# Side-chain choices in a minibinder for a bacterial nucleotidyl transferase domain

The target is a bacterial polymerase nucleotidyl transferase domain-containing protein. Its binding site combines a helical surface bearing aromatic side chains with a neighbouring strand and several charged residues.

Target sequence: MTPLDQYSRIINDLCEKHKVKRLYAFGSVLTDKFSETSDIDFMVDFDSIDLQQYADNYFSLKFALEETLHRRVDLLEERALKNPFFKKAVEGQRRLIYGS

The binder has 80 residues and faces the site with its second and third helices.

Starting sequence: NLKRRVERALGHSVAIHILDITRSLNPGASLEDIKALVKTMIRAFVKRVLNLTPAEIDEAVEIGFDFAEREFGLDRYLSQ

Predicted starting complex, target first:
Amino acid sequence: MTPLDQYSRIINDLCEKHKVKRLYAFGSVLTDKFSETSDIDFMVDFDSIDLQQYADNYFSLKFALEETLHRRVDLLEERALKNPFFKKAVEGQRRLIYGS
Amino acid sequence: NLKRRVERALGHSVAIHILDITRSLNPGASLEDIKALVKTMIRAFVKRVLNLTPAEIDEAVEIGFDFAEREFGLDRYLSQ
Repeated sequence: MTPLDQYSRIINDLCEKHKVKRLYAFGSVLTDKFSETSDIDFMVDFDSIDLQQYADNYFSLKFALEETLHRRVDLLEERALKNPFFKKAVEGQRRLIYGS
Repeated sequence: NLKRRVERALGHSVAIHILDITRSLNPGASLEDIKALVKTMIRAFVKRVLNLTPAEIDEAVEIGFDFAEREFGLDRYLSQ
């Protein structure tokens, strides 16, 4: 059970509304180190949409998640991750929150 | 003053993130196309953070773009 489980329905609705293909959580939210001052790290992949829709969806989703979860959210675009060591580490320790 | 508000809200962190996203979503796009897309991302950000009037939005986008260009050198950053 993660701290995110109580928000599962709201998070799913937000992902649907914002054309999210997949959303993962990673980082401290999945560990015993998570605290009330911790940011929450998400990794997102959106369905194919044009850039204007992308920009609106990205920031709207980020700020809606922050409002829902009552803390800062780092929302990382999966396709923007260029560091192969960081990317591999996250892929090994992430949890699917939305999508397939 | 609008310039200070935009630059404080954007900062290096948001600016770098916007550059990374636009480059990654548009492989092979021209430098000019990428710059236009950066402005699109800056517009979405400032509209949500700064409670701007419609007249202020266009100016804020140009301020944010100039900030990113000054701090990172967009040609250098985007050619990596």

All structures and outcomes here come from computational prediction, not measurement. Each design is made from and compared with the baseline, the best sequence so far, which is initially the starting one.

## Design 1: N26L/F45H

What happens with leucine in a binder loop and histidine in helix 3?

Prediction: Predicted binding is reduced. In the baseline, binder Phe45 lies against target Phe59 and Phe63, while binder Asn26 has no consistent partner. The mutant cannot be placed reliably. Polar histidine may suit the aromatic patch poorly, though neither mutation is tested alone.

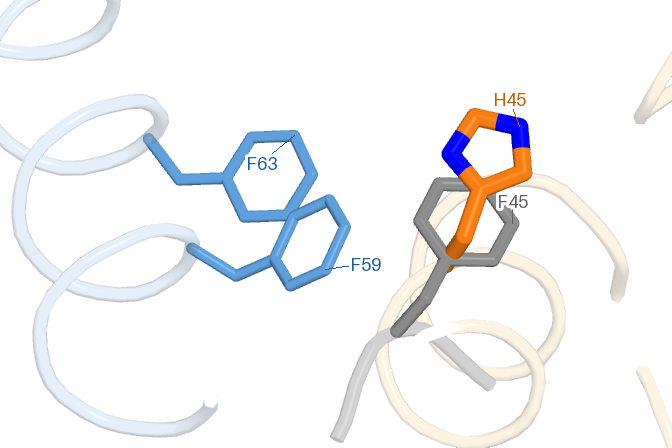
F45H beside target Phe59 and Phe63, with the old side chain gray, the new one orange and target residues blue. Dashes in these pictures mark polar contacts in a single prediction; only those that persist from model to model count as bonds in the text.

## Design 2: F45N

How does asparagine fare at binder position 45?

Prediction: Predicted affinity falls sharply, and no dependable complex emerges. Asparagine's small, polar amide probably cannot replace a phenyl ring against target Phe59 and Phe63.

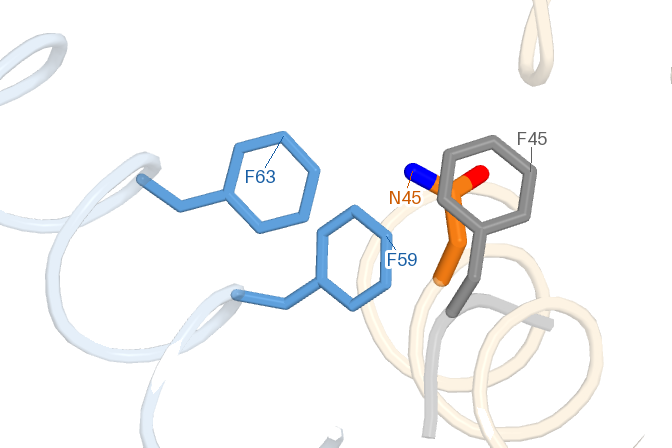
F45N beside target Phe59 and Phe63.

## Design 3: A44G/R48Y

What do glycine and tyrosine do in helix 3?

Prediction: The design scores below the baseline, with its placement uncertain. Binder Ala44 originally touches target Ala55. Binder Arg48 lies along target Phe59, Ser60 and Phe63, forming a salt bridge with Asp56 and a hydrogen bond to its backbone. Tyrosine removes the charge and glycine may loosen the helix, so either could contribute.

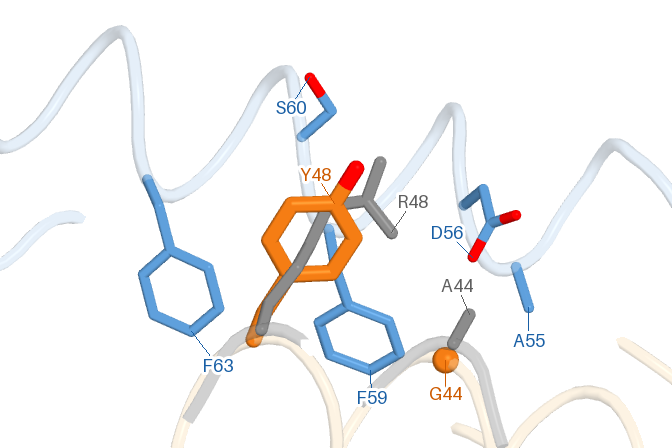
A44G/R48Y with target Ala55, Asp56, Phe59, Ser60 and Phe63.

## Design 4: H17M

What follows when methionine replaces histidine in helix 2?

Prediction: Predicted binding is essentially unchanged, and the mutation is not kept. Binder His17 touches target Tyr58 and hydrogen-bonds to it and to the Leu75 backbone. Methionine instead rests against target Tyr58 and Phe59, perhaps offsetting the lost bonds with nonpolar contact.

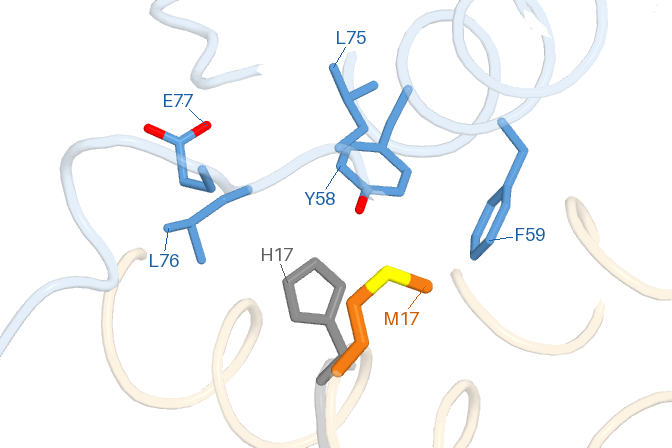
H17M with target Tyr58, Phe59 and Leu75.

## Design 5: I21N

How does helix 2 respond to asparagine at position 21?

Prediction: Predicted affinity falls. Binder Ile21 nestles against target Tyr54 and Tyr58, whereas the mutant has no reliable bound arrangement. These rings likely prefer a hydrocarbon neighbour to an amide needing hydrogen-bond partners.

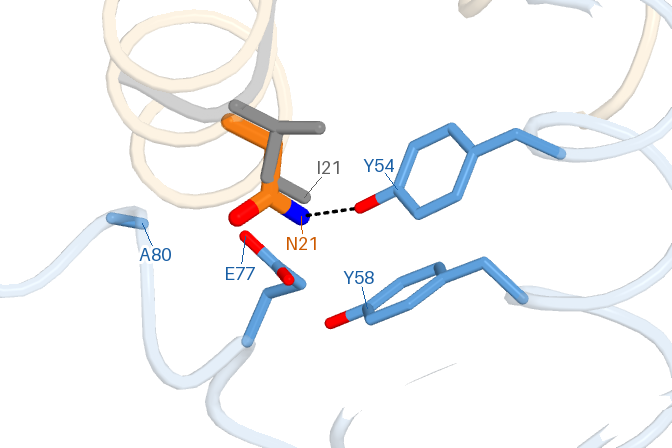
I21N near target Tyr54 and Tyr58.

## Design 6: H17L

What does leucine do at binder position 17?

Prediction: This design scores below the baseline and docks uncertainly. Leucine cannot reproduce histidine's hydrogen bonds to target Tyr58 and Leu75. Neither can the tolerated methionine, so leucine's branched, less adaptable shape may be the difference.

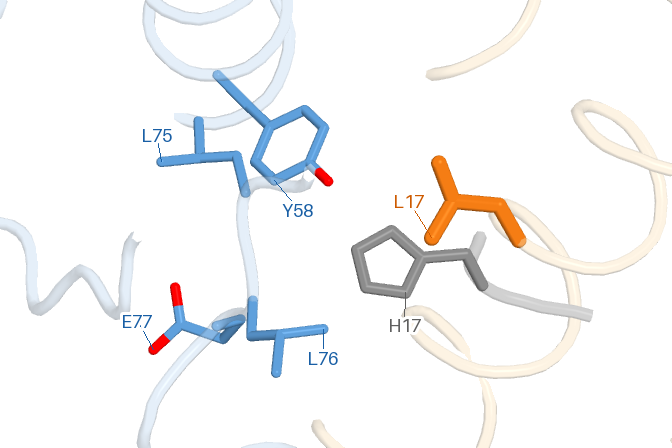
H17L near target Tyr58 and Leu75.

## Design 7: L25G/M41K

What comes of glycine in helix 2 and lysine in helix 3?

Prediction: Predicted binding is greatly reduced, leaving no trustworthy complex. In the baseline, binder Leu25 meets target Tyr54, and binder Met41 spans target Tyr54, Ala55 and Phe59. Removing one hydrophobic side chain and charging the other could both be costly.

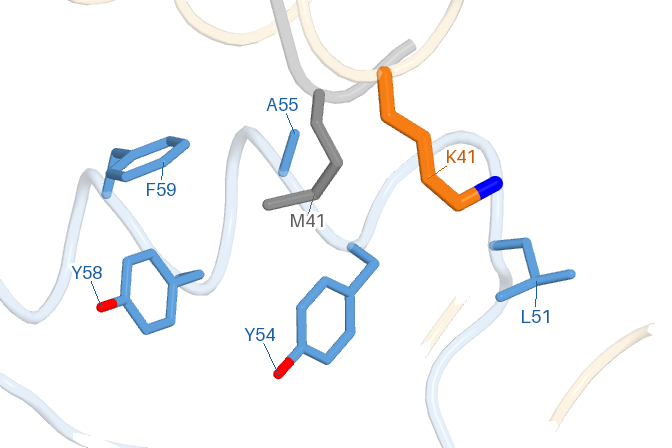
M41K among target Tyr54, Ala55 and Phe59.

## Design 8: T40F/R48N

How do phenylalanine and asparagine fare together in helix 3?

Prediction: Predicted affinity falls. Binder Thr40 originally touches target Gln52, and binder Arg48 pairs with target Asp56. The new contacts are uncertain. Asparagine lacks arginine's reach and charge, but the added bulk at position 40 may also matter.

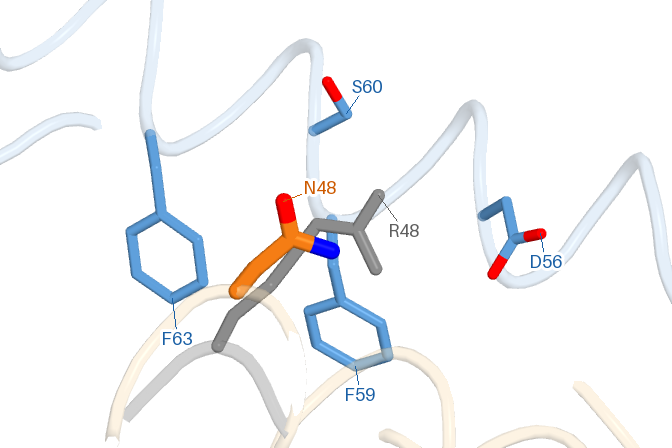
R48N with target Asp56, Phe59, Ser60 and Phe63.

## Design 9: V49S

What happens when serine replaces valine in helix 3?

Prediction: Predicted binding is greatly improved, and V49S joins the baseline. Both side chains touch target Phe63, and binder Arg48 loses its hydrogen bond to the target Asp56 backbone. These contacts do not explain the gain.

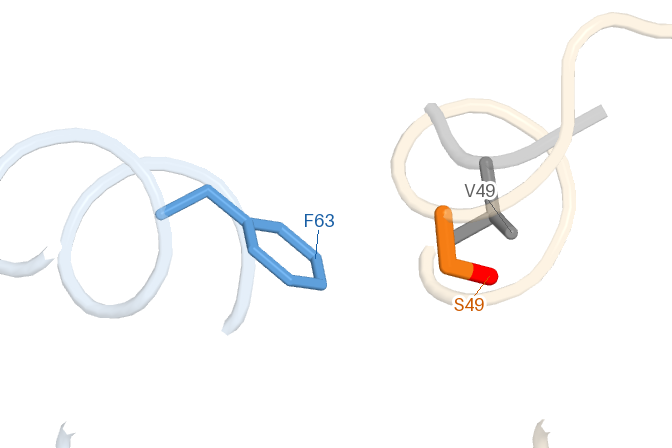
V49S beside target Phe63.

## Design 10: S13R

What does arginine do at position 13 of helix 2?

Prediction: Predicted affinity rises, and S13R is carried forward. Binder Ser13 has no stable partner, but the longer arginine reaches Asp74 on the target's strand and forms a salt bridge. That pairing plausibly outweighs a lost contact between binder Leu25 and target Glu77.

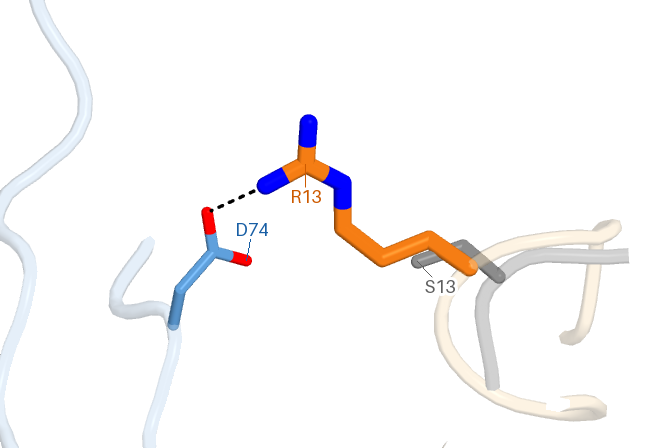
S13R beside target Asp74.

## Design 11: M41Y

How does tyrosine compare with methionine in helix 3?

Prediction: It scores far below the baseline, without a credible docking arrangement. The binder's flexible Met41 fits among target Tyr54, Ala55 and Phe59, where a rigid ring with a polar tip may be hard to accommodate.

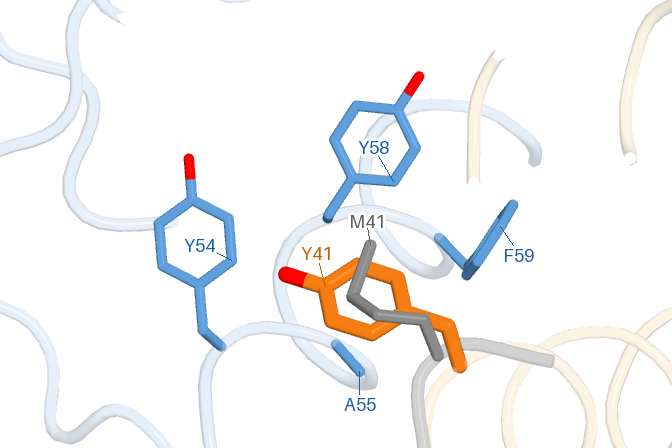
M41Y among target Tyr54, Ala55, Tyr58 and Phe59.

## Design 12: F45P

What follows from proline at binder position 45?

Prediction: Predicted affinity falls steeply, and the binder's placement becomes unclear. Like histidine and asparagine, proline removes the phenyl ring that meets target Phe59 and Phe63. Lacking a backbone amide hydrogen, it may also distort helix 3.

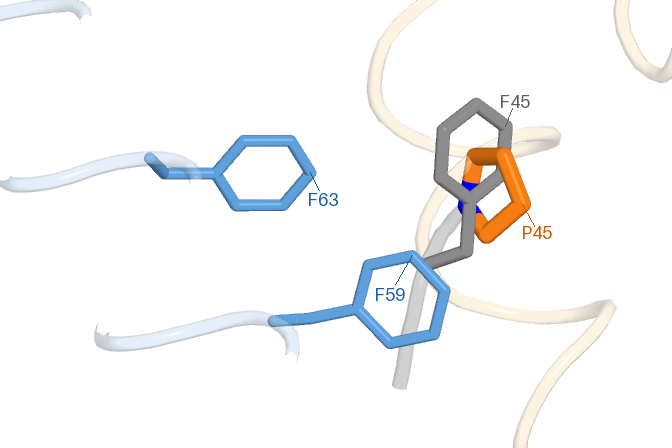
F45P beside target Phe59 and Phe63.

## Design 13: S24N/L25E

What do asparagine and glutamate do at the end of helix 2?

Prediction: Predicted binding is strongly reduced. Baseline Ser24 touches target Ala80, and baseline Leu25 meets target Tyr54 and Arg79. The mutant yields no reliable complex. Losing leucine's nonpolar surface is a plausible cause, although the larger residue at position 24 could contribute.

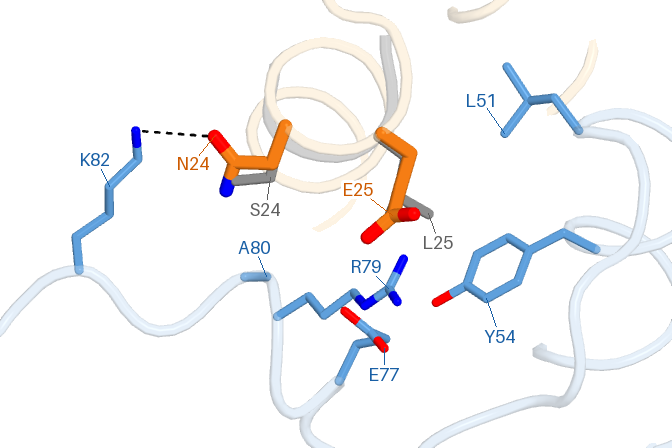
S24N/L25E with target Tyr54, Arg79 and Ala80.

## Design 14: R48Y

How does tyrosine at binder position 48 fare on its own?

Prediction: The design scores below the baseline. Tyrosine keeps arginine's contacts with target Asp56, Phe59, Ser60 and Phe63, but not its salt bridge. Binder Lys47 now pairs with target Asp56, and binder Thr40 touches target Gln52. These apparently fail to compensate, suggesting that the charge serves better at position 48.

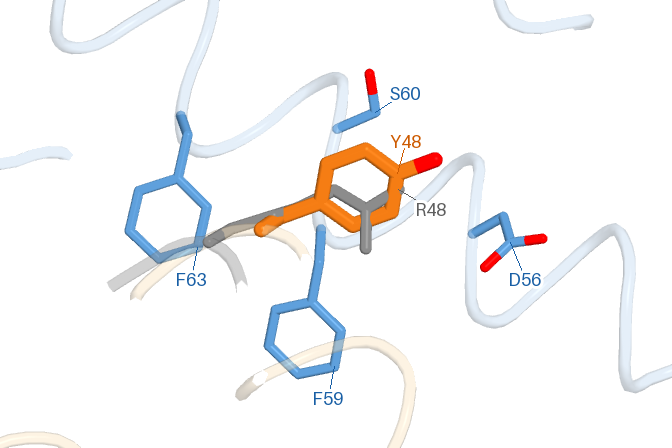
R48Y with target Asp56, Phe59, Ser60 and Phe63.

## Design 15: V14E/H17D

What is the effect of two acidic residues in helix 2?

Prediction: Predicted affinity falls. Binder position 14 trades packing against target Phe59 for a salt bridge with Lys62. Binder position 17 leaves target Leu76 and only grazes Tyr58. The lost packing may outweigh the gains, which also include binder Thr40 touching target Gln52 and binder Arg48 hydrogen-bonding to target Ser60.

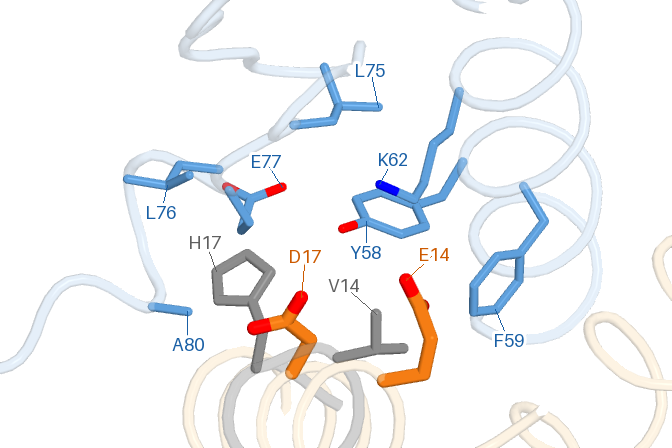
V14E/H17D with target Tyr58, Phe59, Lys62 and Leu76.

## Design 16: N26L/L37F

What happens with leucine in the loop and phenylalanine in helix 3?

Prediction: The design scores above the baseline, and both mutations are kept. Binder Asn26 and Leu37 only brush target Leu51, whereas both replacements settle against it and Phe37 also reaches target Tyr54. Binder Leu25 shifts from target Arg79 to Leu51, and binder His17 gains a hydrogen bond to target Asp74. Fuller burial of Leu51 may explain the gain, but neither mutation can be credited alone.

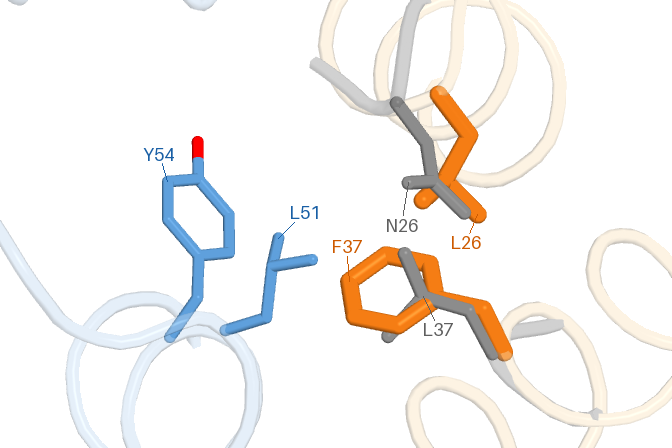
N26L/L37F beside target Leu51 and Tyr54.

## Design 17: S24A

What does removing the hydroxyl of binder Ser24 do?

Prediction: Predicted binding is about unchanged, so serine stays. Alanine retains contact with target Ala80 and adds Arg79, while binder Phe37 loses target Tyr54. The hydroxyl appears dispensable.

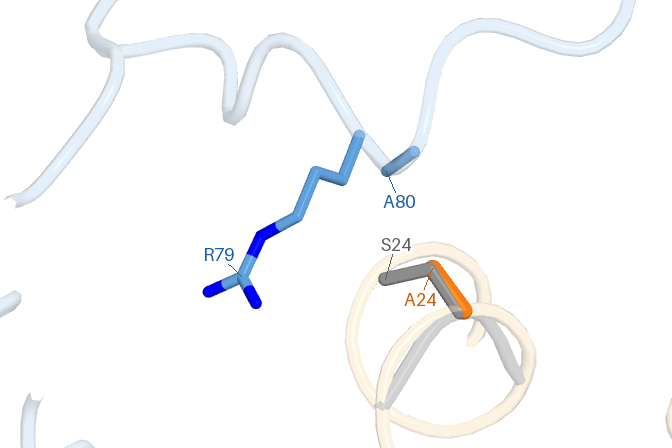
S24A beside target Arg79 and Ala80.

## Design 18: H17W/D20Y

How do two large aromatic residues fare in helix 2?

Prediction: Predicted binding is reduced. Binder Trp17 keeps histidine's contact with target Leu76 and reaches Ala80 and Leu81, but loses the hydrogen bond to Asp74. Binder position 20 only skims target Ala80 either way. The lost bond or added bulk may be responsible, though the mutations' effects cannot be separated.

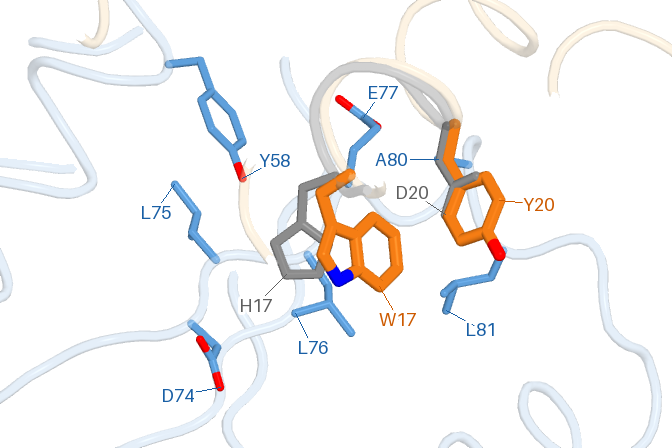
H17W/D20Y with target Asp74, Leu76, Ala80 and Leu81.

## What this target wants from a binder

The best overall is design 16, which carries S13R/N26L/L37F/V49S and scores far above the start.

Its sequence: NLKRRVERALGHRVAIHILDITRSLLPGASLEDIKAFVKTMIRAFVKRSLNLTPAEIDEAVEIGFDFAEREFGLDRYLSQ

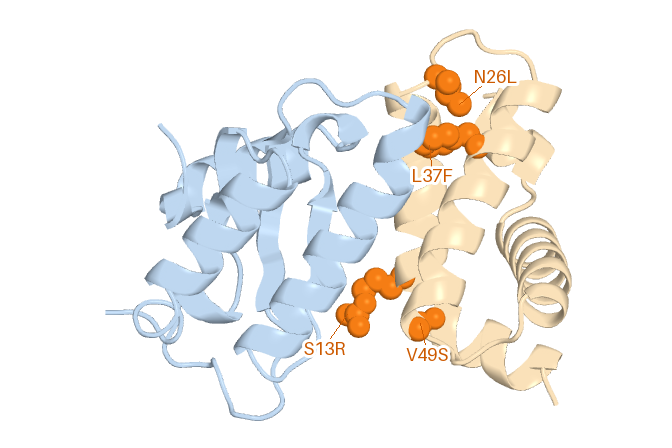
The whole final complex, with the target pale blue, the binder pale orange and the S13R/N26L/L37F/V49S side chains as orange spheres.

The predictions favor a hydrophobic centre, with binder Ile21, Met41 and Phe45 covering target Tyr54, Tyr58, Phe59 and Phe63. Binder Leu25, Leu26 and Phe37 extend that surface around target Leu51. Long, positive side chains are favored near the target's aspartates: in the final model, binder Arg48 pairs with target Asp56, while binder Arg13 lies against target Asp74 and now forms its salt bridge with Asp39.

Elsewhere on the binder, serine is strongly preferred to valine at 49, serine or alanine suits 24, and histidine or methionine suits 17. The predictions argue against polar residues at 21 and 45, proline at 45, tyrosine at 41, leucine at 17 and loss of the charge at 48. Glycine or glutamate at 25, lysine at 41 and acids at 14 and 17 also look unfavorable, though that evidence comes only from paired mutations.